The starting design is a 68-residue minibinder directed at DNA ligase D from Pseudomonadota.

Target: MDEVTGHTKRELVEYYAAIAEWALPHLHNRPLALVRAPDGIQGELFFQKHSERASIPGIEELPAELHPHHPPLLVANRPEALVGLAQMSVVELHTWNAVAPDLERPDRIIFDLDPDPALPWTAMLEAAELLKVVLDEIGLRSFPKTSGGKGFHIVVPLTRRQGWSETKAFAHAVARHMAKVVPQRFSAVLGPKNRVGKIFIDYLRNSRGASTVAAFSVRARSGMGVSMPFSWDELKQVTRGDEWTMRKAVERQRSLRADPWHGYWQTRQGVTATMRRAVGMD

Starting design: MERYSFTESMKLLKEIDKDLYEQLFGDDEEENKDKAFSLVSQIDGGVVSMEELKEFIELLREILKEQQ

Binder helix 3 lies across the site. Its F37 rests against target V35, F47 and H94, its L39 touches target L204, and its D34 pairs with target R205 and R219. The following loop meets target K49, H50, H67 and H70. The binder's N-terminal region lies along target E44 to F46, while helices 2 and 4 reach target L190. The structures and binding effects described here, however plausible, are computed predictions, not measurements.

## Step 1: Q23E

Q: Is the Q23E variant predicted to gain or lose affinity relative to the starting design?

A: Neither; predicted affinity is conserved. Binder Q23, in helix 2, only grazes target G191 and P192. Glutamate also brushes target L190 and N194 but forms nothing firm, so the starting design remains the current lead.

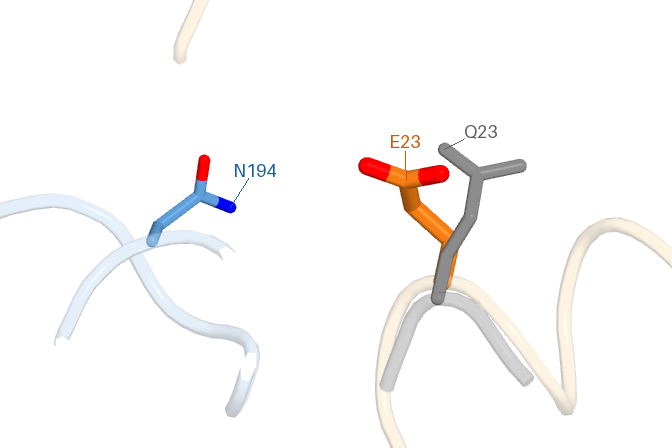
Q23E near target N194, with the old side chain gray, the new one orange and target residues blue. These views use one predicted model apiece and draw its polar contacts as dashes; the description keeps to bonds found in a majority of the models.

## Step 2: S38G

Q: Good or bad for predicted binding: S38G?

A: Good. Binder S38, in helix 3, packs against target R205 and hydrogen-bonds to it. Glycine trades this for a backbone-to-backbone hydrogen bond with target S211, and binder K35 gains a salt bridge to target D112. Removing the side chain probably lets the helix settle closer. S38G joins the current lead.

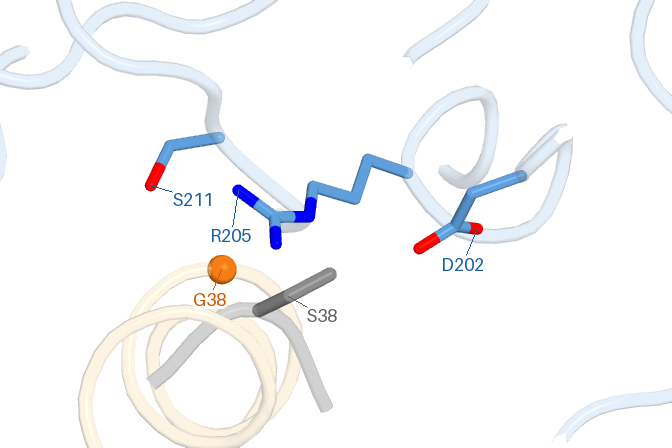
S38G with target D202, R205 and S211.

## Step 3: Q23E

Q: Is modelled binding gained or reduced with Q23E, now alongside G38?

A: Neither; it is essentially unchanged. Both side chains skim target L190 to P192. Glutamate comes near target K193 and N194 as well, without forming a salt bridge. The edit is not kept.

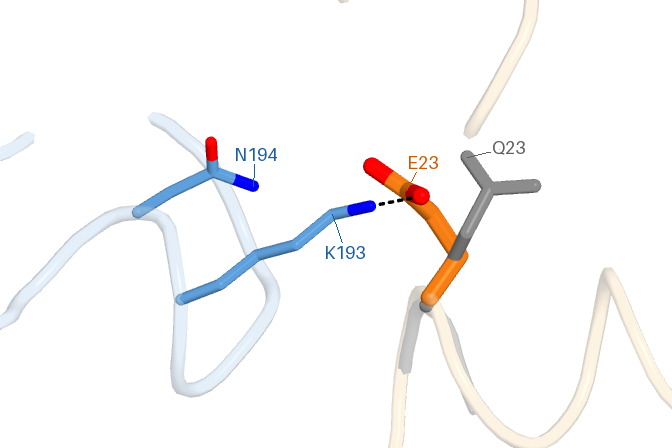
Q23E with target K193 and N194.

## Step 4: D44H

Q: Sort D44H into one of three bins: predicted stronger binder, weaker binder, or no change.

A: Predicted weaker binder. In the loop after helix 3, histidine keeps the aspartate's packing and hydrogen bond with target H70 but loses its backbone hydrogen bond to target H50. Binder K35 also parts from target D112. The bulkier ring may fit poorly among the target's histidines. D44 stays.

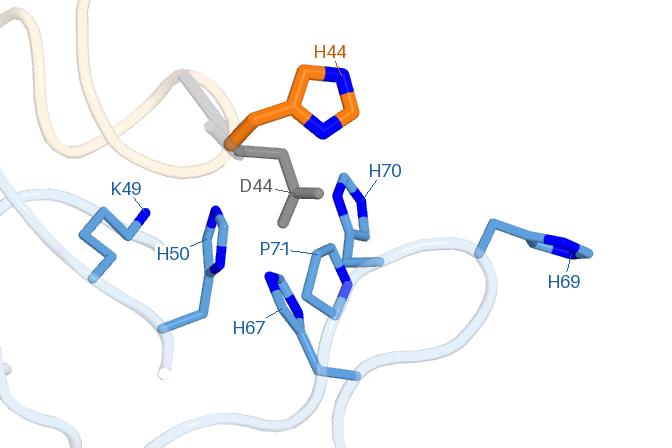
D44H with target K49, H50, H67, H70 and P71.

## Step 5: R3M/I43T

Q: Choose one label for the computed effect of R3M/I43T: beneficial, detrimental, or neutral.

A: Detrimental. Binder R3, near the N-terminus, forms a salt bridge with target E52, whereas uncharged methionine merely brushes target F46. At binder loop position 43, threonine preserves isoleucine's backbone hydrogen bond to target K49. The lost charge pair could matter, but the edits come together and neither can be singled out. Both are dropped.

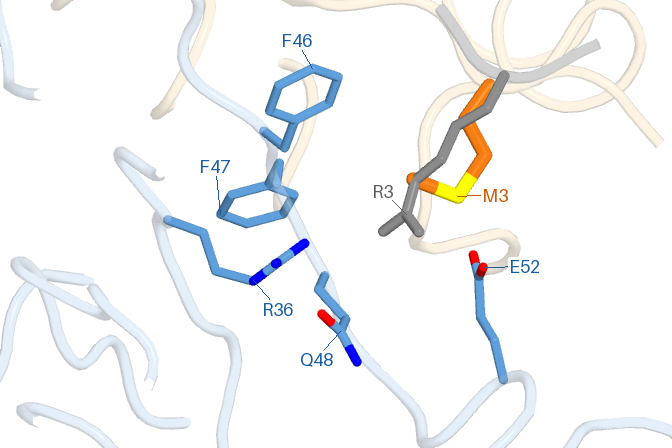
R3M with target R36, F46, F47, Q48 and E52.

## Step 6: S5A/E66Y

Q: Is the S5A/E66Y variant predicted to bind the target more strongly?

A: No, it appears comparable. Alanine at binder position 5 still packs against target E44 and F46 but lacks serine's hydrogen bond to E44. In helix 4, binder E66 hardly reaches target K168, while tyrosine hydrogen-bonds to target H172 and lies against H172 and Y203. Loss and gain may cancel, or both may be minor. Neither edit is kept.

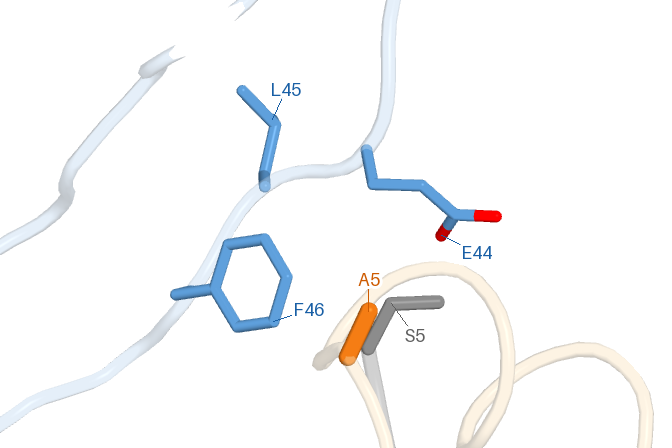
S5A with target E44, L45 and F46.

## Step 7: E30D

Q: Does the E30D variant gain or lose predicted affinity compared with the current lead?

A: It gains predicted affinity. Binder E30, in helix 3, forms a salt bridge with target R221 and a hydrogen bond to the backbone of target S222. The shorter aspartate retains only the packing against R221, so local contacts do not explain the gain. Elsewhere, binder T7 bonds to the target L45 backbone and binder F37 packs against target H94, which may reflect better seating. E30D is carried forward.

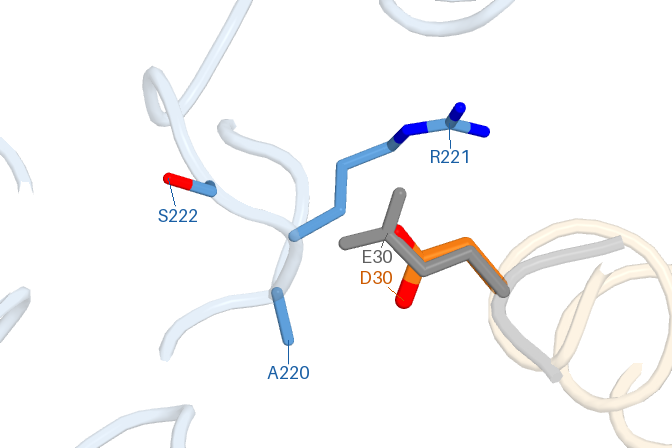
E30D with target A220, R221 and S222.

## Step 8: Q67E

Q: Is Q67E expected to be good or bad for binding?

A: Bad. Binder Q67, in helix 4, rests on target V189 and L190 and hydrogen-bonds to the L190 backbone. Glutamate keeps the L190 contacts and adds a hydrogen bond to target Y203, but leaves V189. A charge may be less welcome than a neutral amide beside these nonpolar residues. Q67 stays.

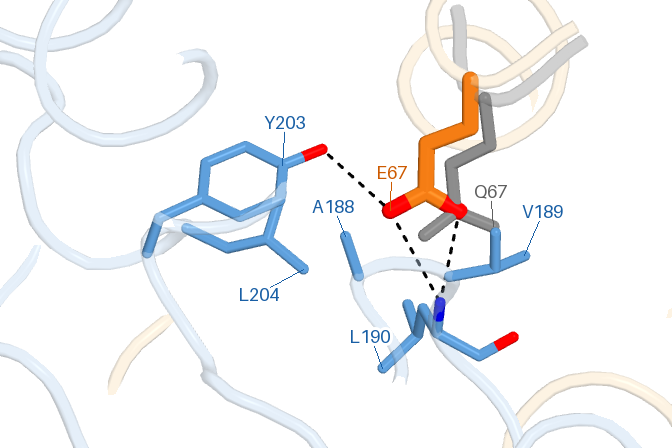
Q67E with target A188, V189, L190, Y203 and L204.

## Step 9: S41G/G45P

Q: Is predicted binding gained or reduced with S41G/G45P?

A: Gained. In helix 3, binder G41 gives up serine's contacts with target F47, G209 and S211 but keeps the backbone hydrogen bond to target K49. Binder loop residue G45 has no lasting contact, whereas proline packs against target P71 and makes a backbone hydrogen bond to target H50. Binder D44 lets go of H50 and forms a salt bridge with K49. Proline may stiffen the loop in a useful shape, though the credit belongs to the pair. Both edits enter the current lead.

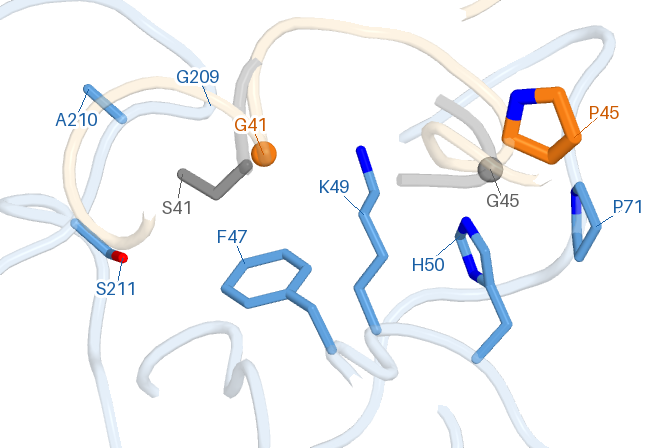
S41G/G45P with target F47, K49, H50, P71, G209, A210 and S211.

## Step 10: E8Q

Q: Which predicted bin fits E8Q: stronger binder, weaker binder, or no change?

A: No change. Neither glutamate nor glutamine at this position in binder helix 1 holds a persistent contact with the target, so removing the charge probably matters little. The edit is not kept.

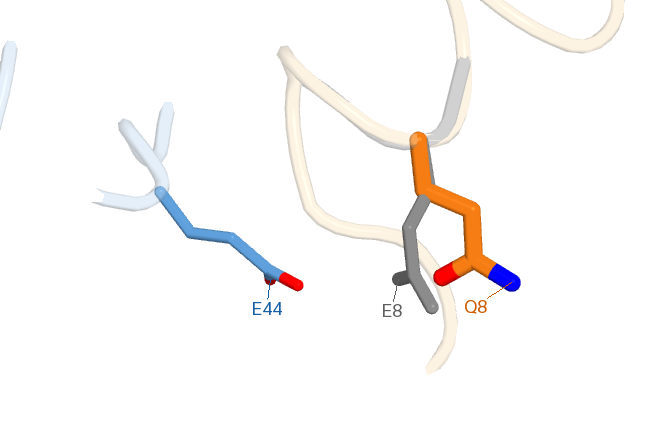
E8Q with target E44.

## Step 11: F6L/Q42E

Q: Is F6L/Q42E modelled as beneficial, detrimental, or neutral?

A: Strongly detrimental. Binder F6, in helix 1, packs against target F46 and F47 and shares a backbone hydrogen bond with target L45; leucine keeps only F47. Binder Q42, in helix 3, lies against target G209 and A210, bonding backbone to backbone with G209. Glutamate instead meets target H67 and pairs with target R208. Either edit could be responsible, and both are dropped.

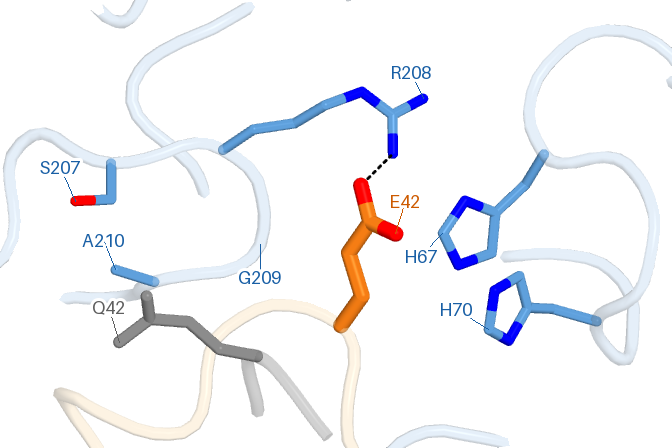
Q42E with target H67, H70 and S207 to A210.

## Step 12: Q42E/V47E

Q: Is the Q42E/V47E variant predicted to bind more strongly than the current lead?

A: No, it appears to bind far more weakly. Binder E42 again leaves target G209 and A210, this time for H67, H70 and R208. Binder loop residue V47 has no stable contact, and glutamate there brings negative charge near target E52. The binder also shifts on the target. Repulsion may contribute, but this pair cannot show how much. Neither edit is kept.

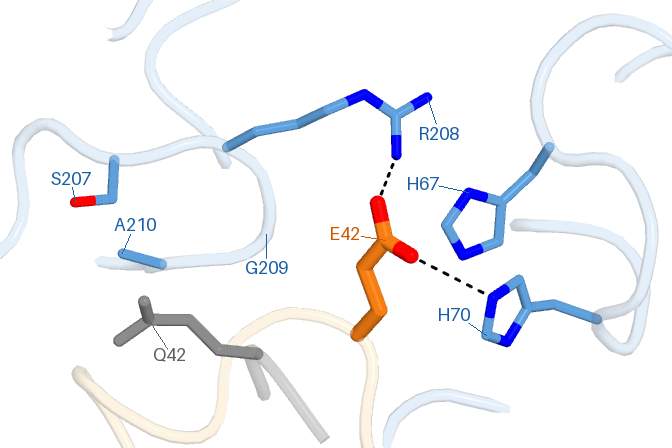
Q42E in the double variant, with target H67, H70 and S207 to A210.

## Step 13: Q42E

Q: Does Q42E alone gain or lose computed affinity?

A: It loses a great deal of computed affinity. The salt bridge to target R208 and contacts with target H67 and H70 again replace glutamine's hold on target G209 and A210. Farther away, binder F6 loses target L45 and F46. Q42E is therefore enough to cause a large drop, leaving the separate effects of F6L and V47E unknown. Q42 stays.

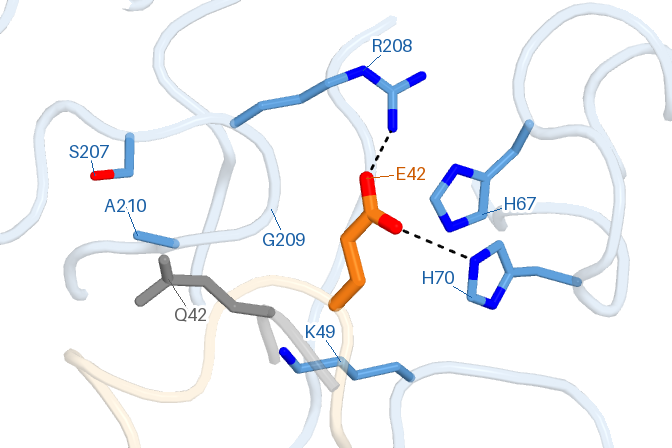
Q42E with target K49, H67, H70 and S207 to A210.

## Step 14: Q23E

Q: Good or bad for modelled binding: Q23E on the current lead?

A: Neither good nor bad. Glutamate, like glutamine, only skirts target L190 to P192, adding a faint touch on target N194. Binder position 23 seems too peripheral for this charge to matter. The current lead is unchanged.

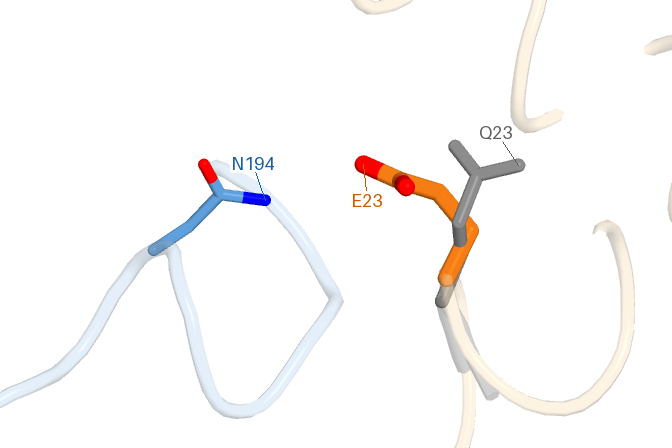
Q23E with target N194.

## Step 15: Q42R

Q: Is binding expected to be gained or reduced with Q42R?

A: Greatly reduced. Arginine at binder position 42 loses the contacts with target G209 and A210 and only grazes target K49. Binder F6 again leaves target L45 and F46. Since opposite charges both fare badly, the likely explanation is that neutral glutamine fits this target loop in a way neither reproduces. Q42 stays.

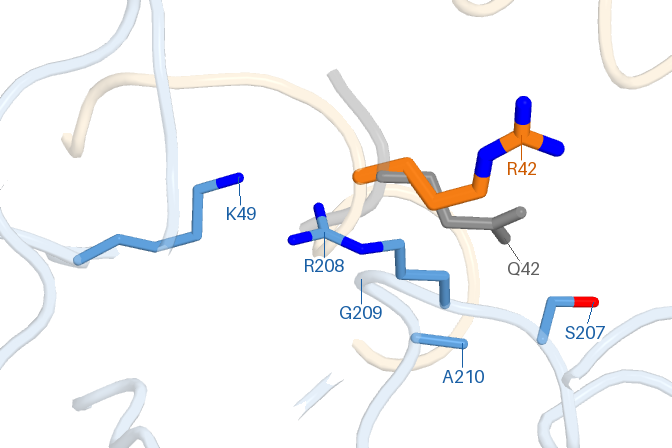
Q42R with target K49 and S207 to A210.

## Step 16: L39M

Q: Sort L39M by its prediction: stronger binder, weaker binder, or no change.

A: Much weaker binder, as predicted by the model. Binder L39, in helix 3, packs against target L204, while methionine lies against target L190 instead. Binder F6 and T7 also lose contacts along target E44 to F46. Both residues are hydrophobic, so leucine's branched shape is probably what suits this spot. L39 stays.

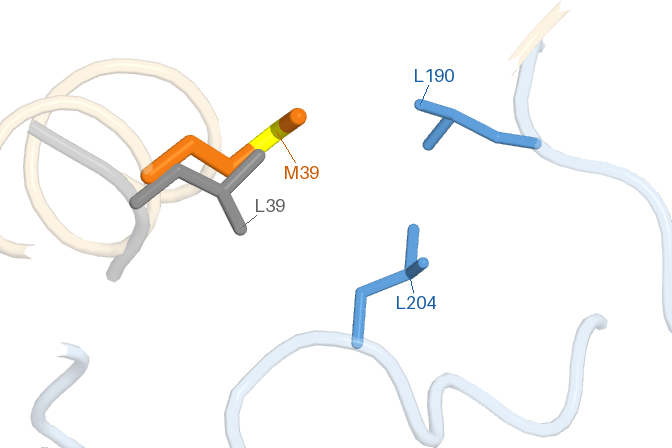
L39M with target L190 and L204.

## Step 17: P45F

Q: Choose a label for the predicted effect of P45F: beneficial, detrimental, or neutral.

A: Severely detrimental. Phenylalanine at binder position 45 makes no sustained contact, forfeiting proline's packing against target P71 and its backbone hydrogen bond to target H50. Binder F6 and T7 again loosen. This suggests that a compact, constrained turn matters more here than hydrophobic bulk. P45 stays.

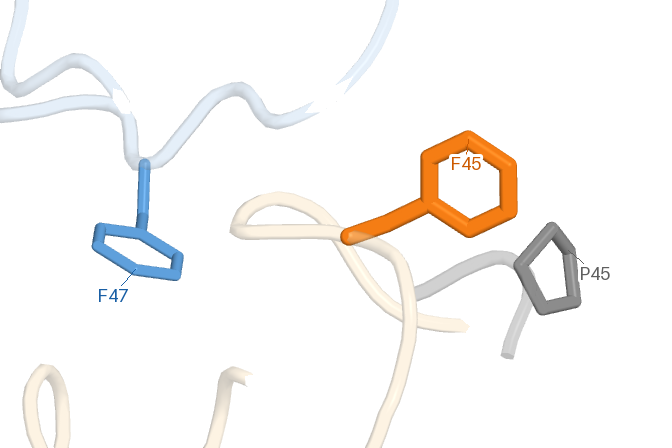
P45F with target F47, the old binder laid onto the new pose.

## The best design

The best design is the current lead from step 9, carrying E30D/S38G/S41G/G45P. It is predicted to bind far better than the starting design, and its interface is modelled with confidence.

Final design: MERYSFTESMKLLKEIDKDLYEQLFGDDEDENKDKAFGLVGQIDPGVVSMEELKEFIELLREILKEQQ

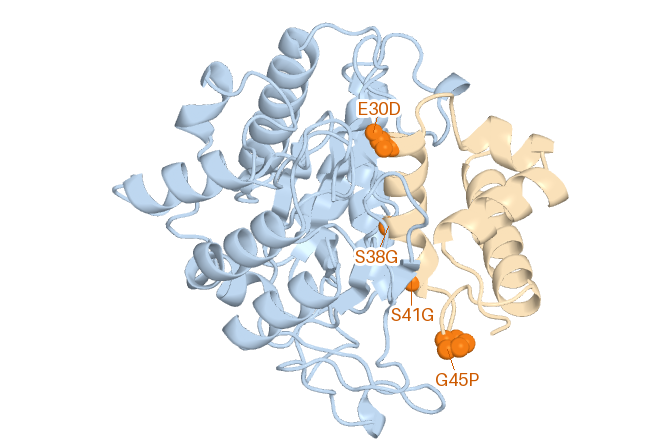
The whole final complex, with the target pale blue, the binder pale orange and the side chains that differ from the start as orange spheres.

## What this target wants

The predictions favor a helix 3 that sits close and uses its backbone. Binder position 38 prefers glycine to serine, bonding to target S211. Binder 39 favors leucine against target L204, and binder 42 favors glutamine against target G209 and A210. Glycine at binder 41 and proline at 45 are favored as a pair, engaging target K49, H50 and P71, with aspartate at 44. Binder 30 prefers aspartate to glutamate beside target R221, for unclear reasons, and binder 67 prefers a neutral amide by target V189 and L190.

Binder F37 and V40 supply hydrophobic packing against target F47, and binder D34 pairs with target R205 and R219, though none of these is varied here. Binder residues 5 to 7 line target E44 to F46, and this contact loosens in every variant with a large predicted loss.

The predictions argue against glutamate or arginine at binder 42, methionine at 39, histidine at 44, phenylalanine at 45 and glutamate at 67. Swapping glutamine and glutamate at binder 8 or 23 makes little difference. Overall, they favor a close fit along the target's loops, whose loss a new salt bridge does not make up for.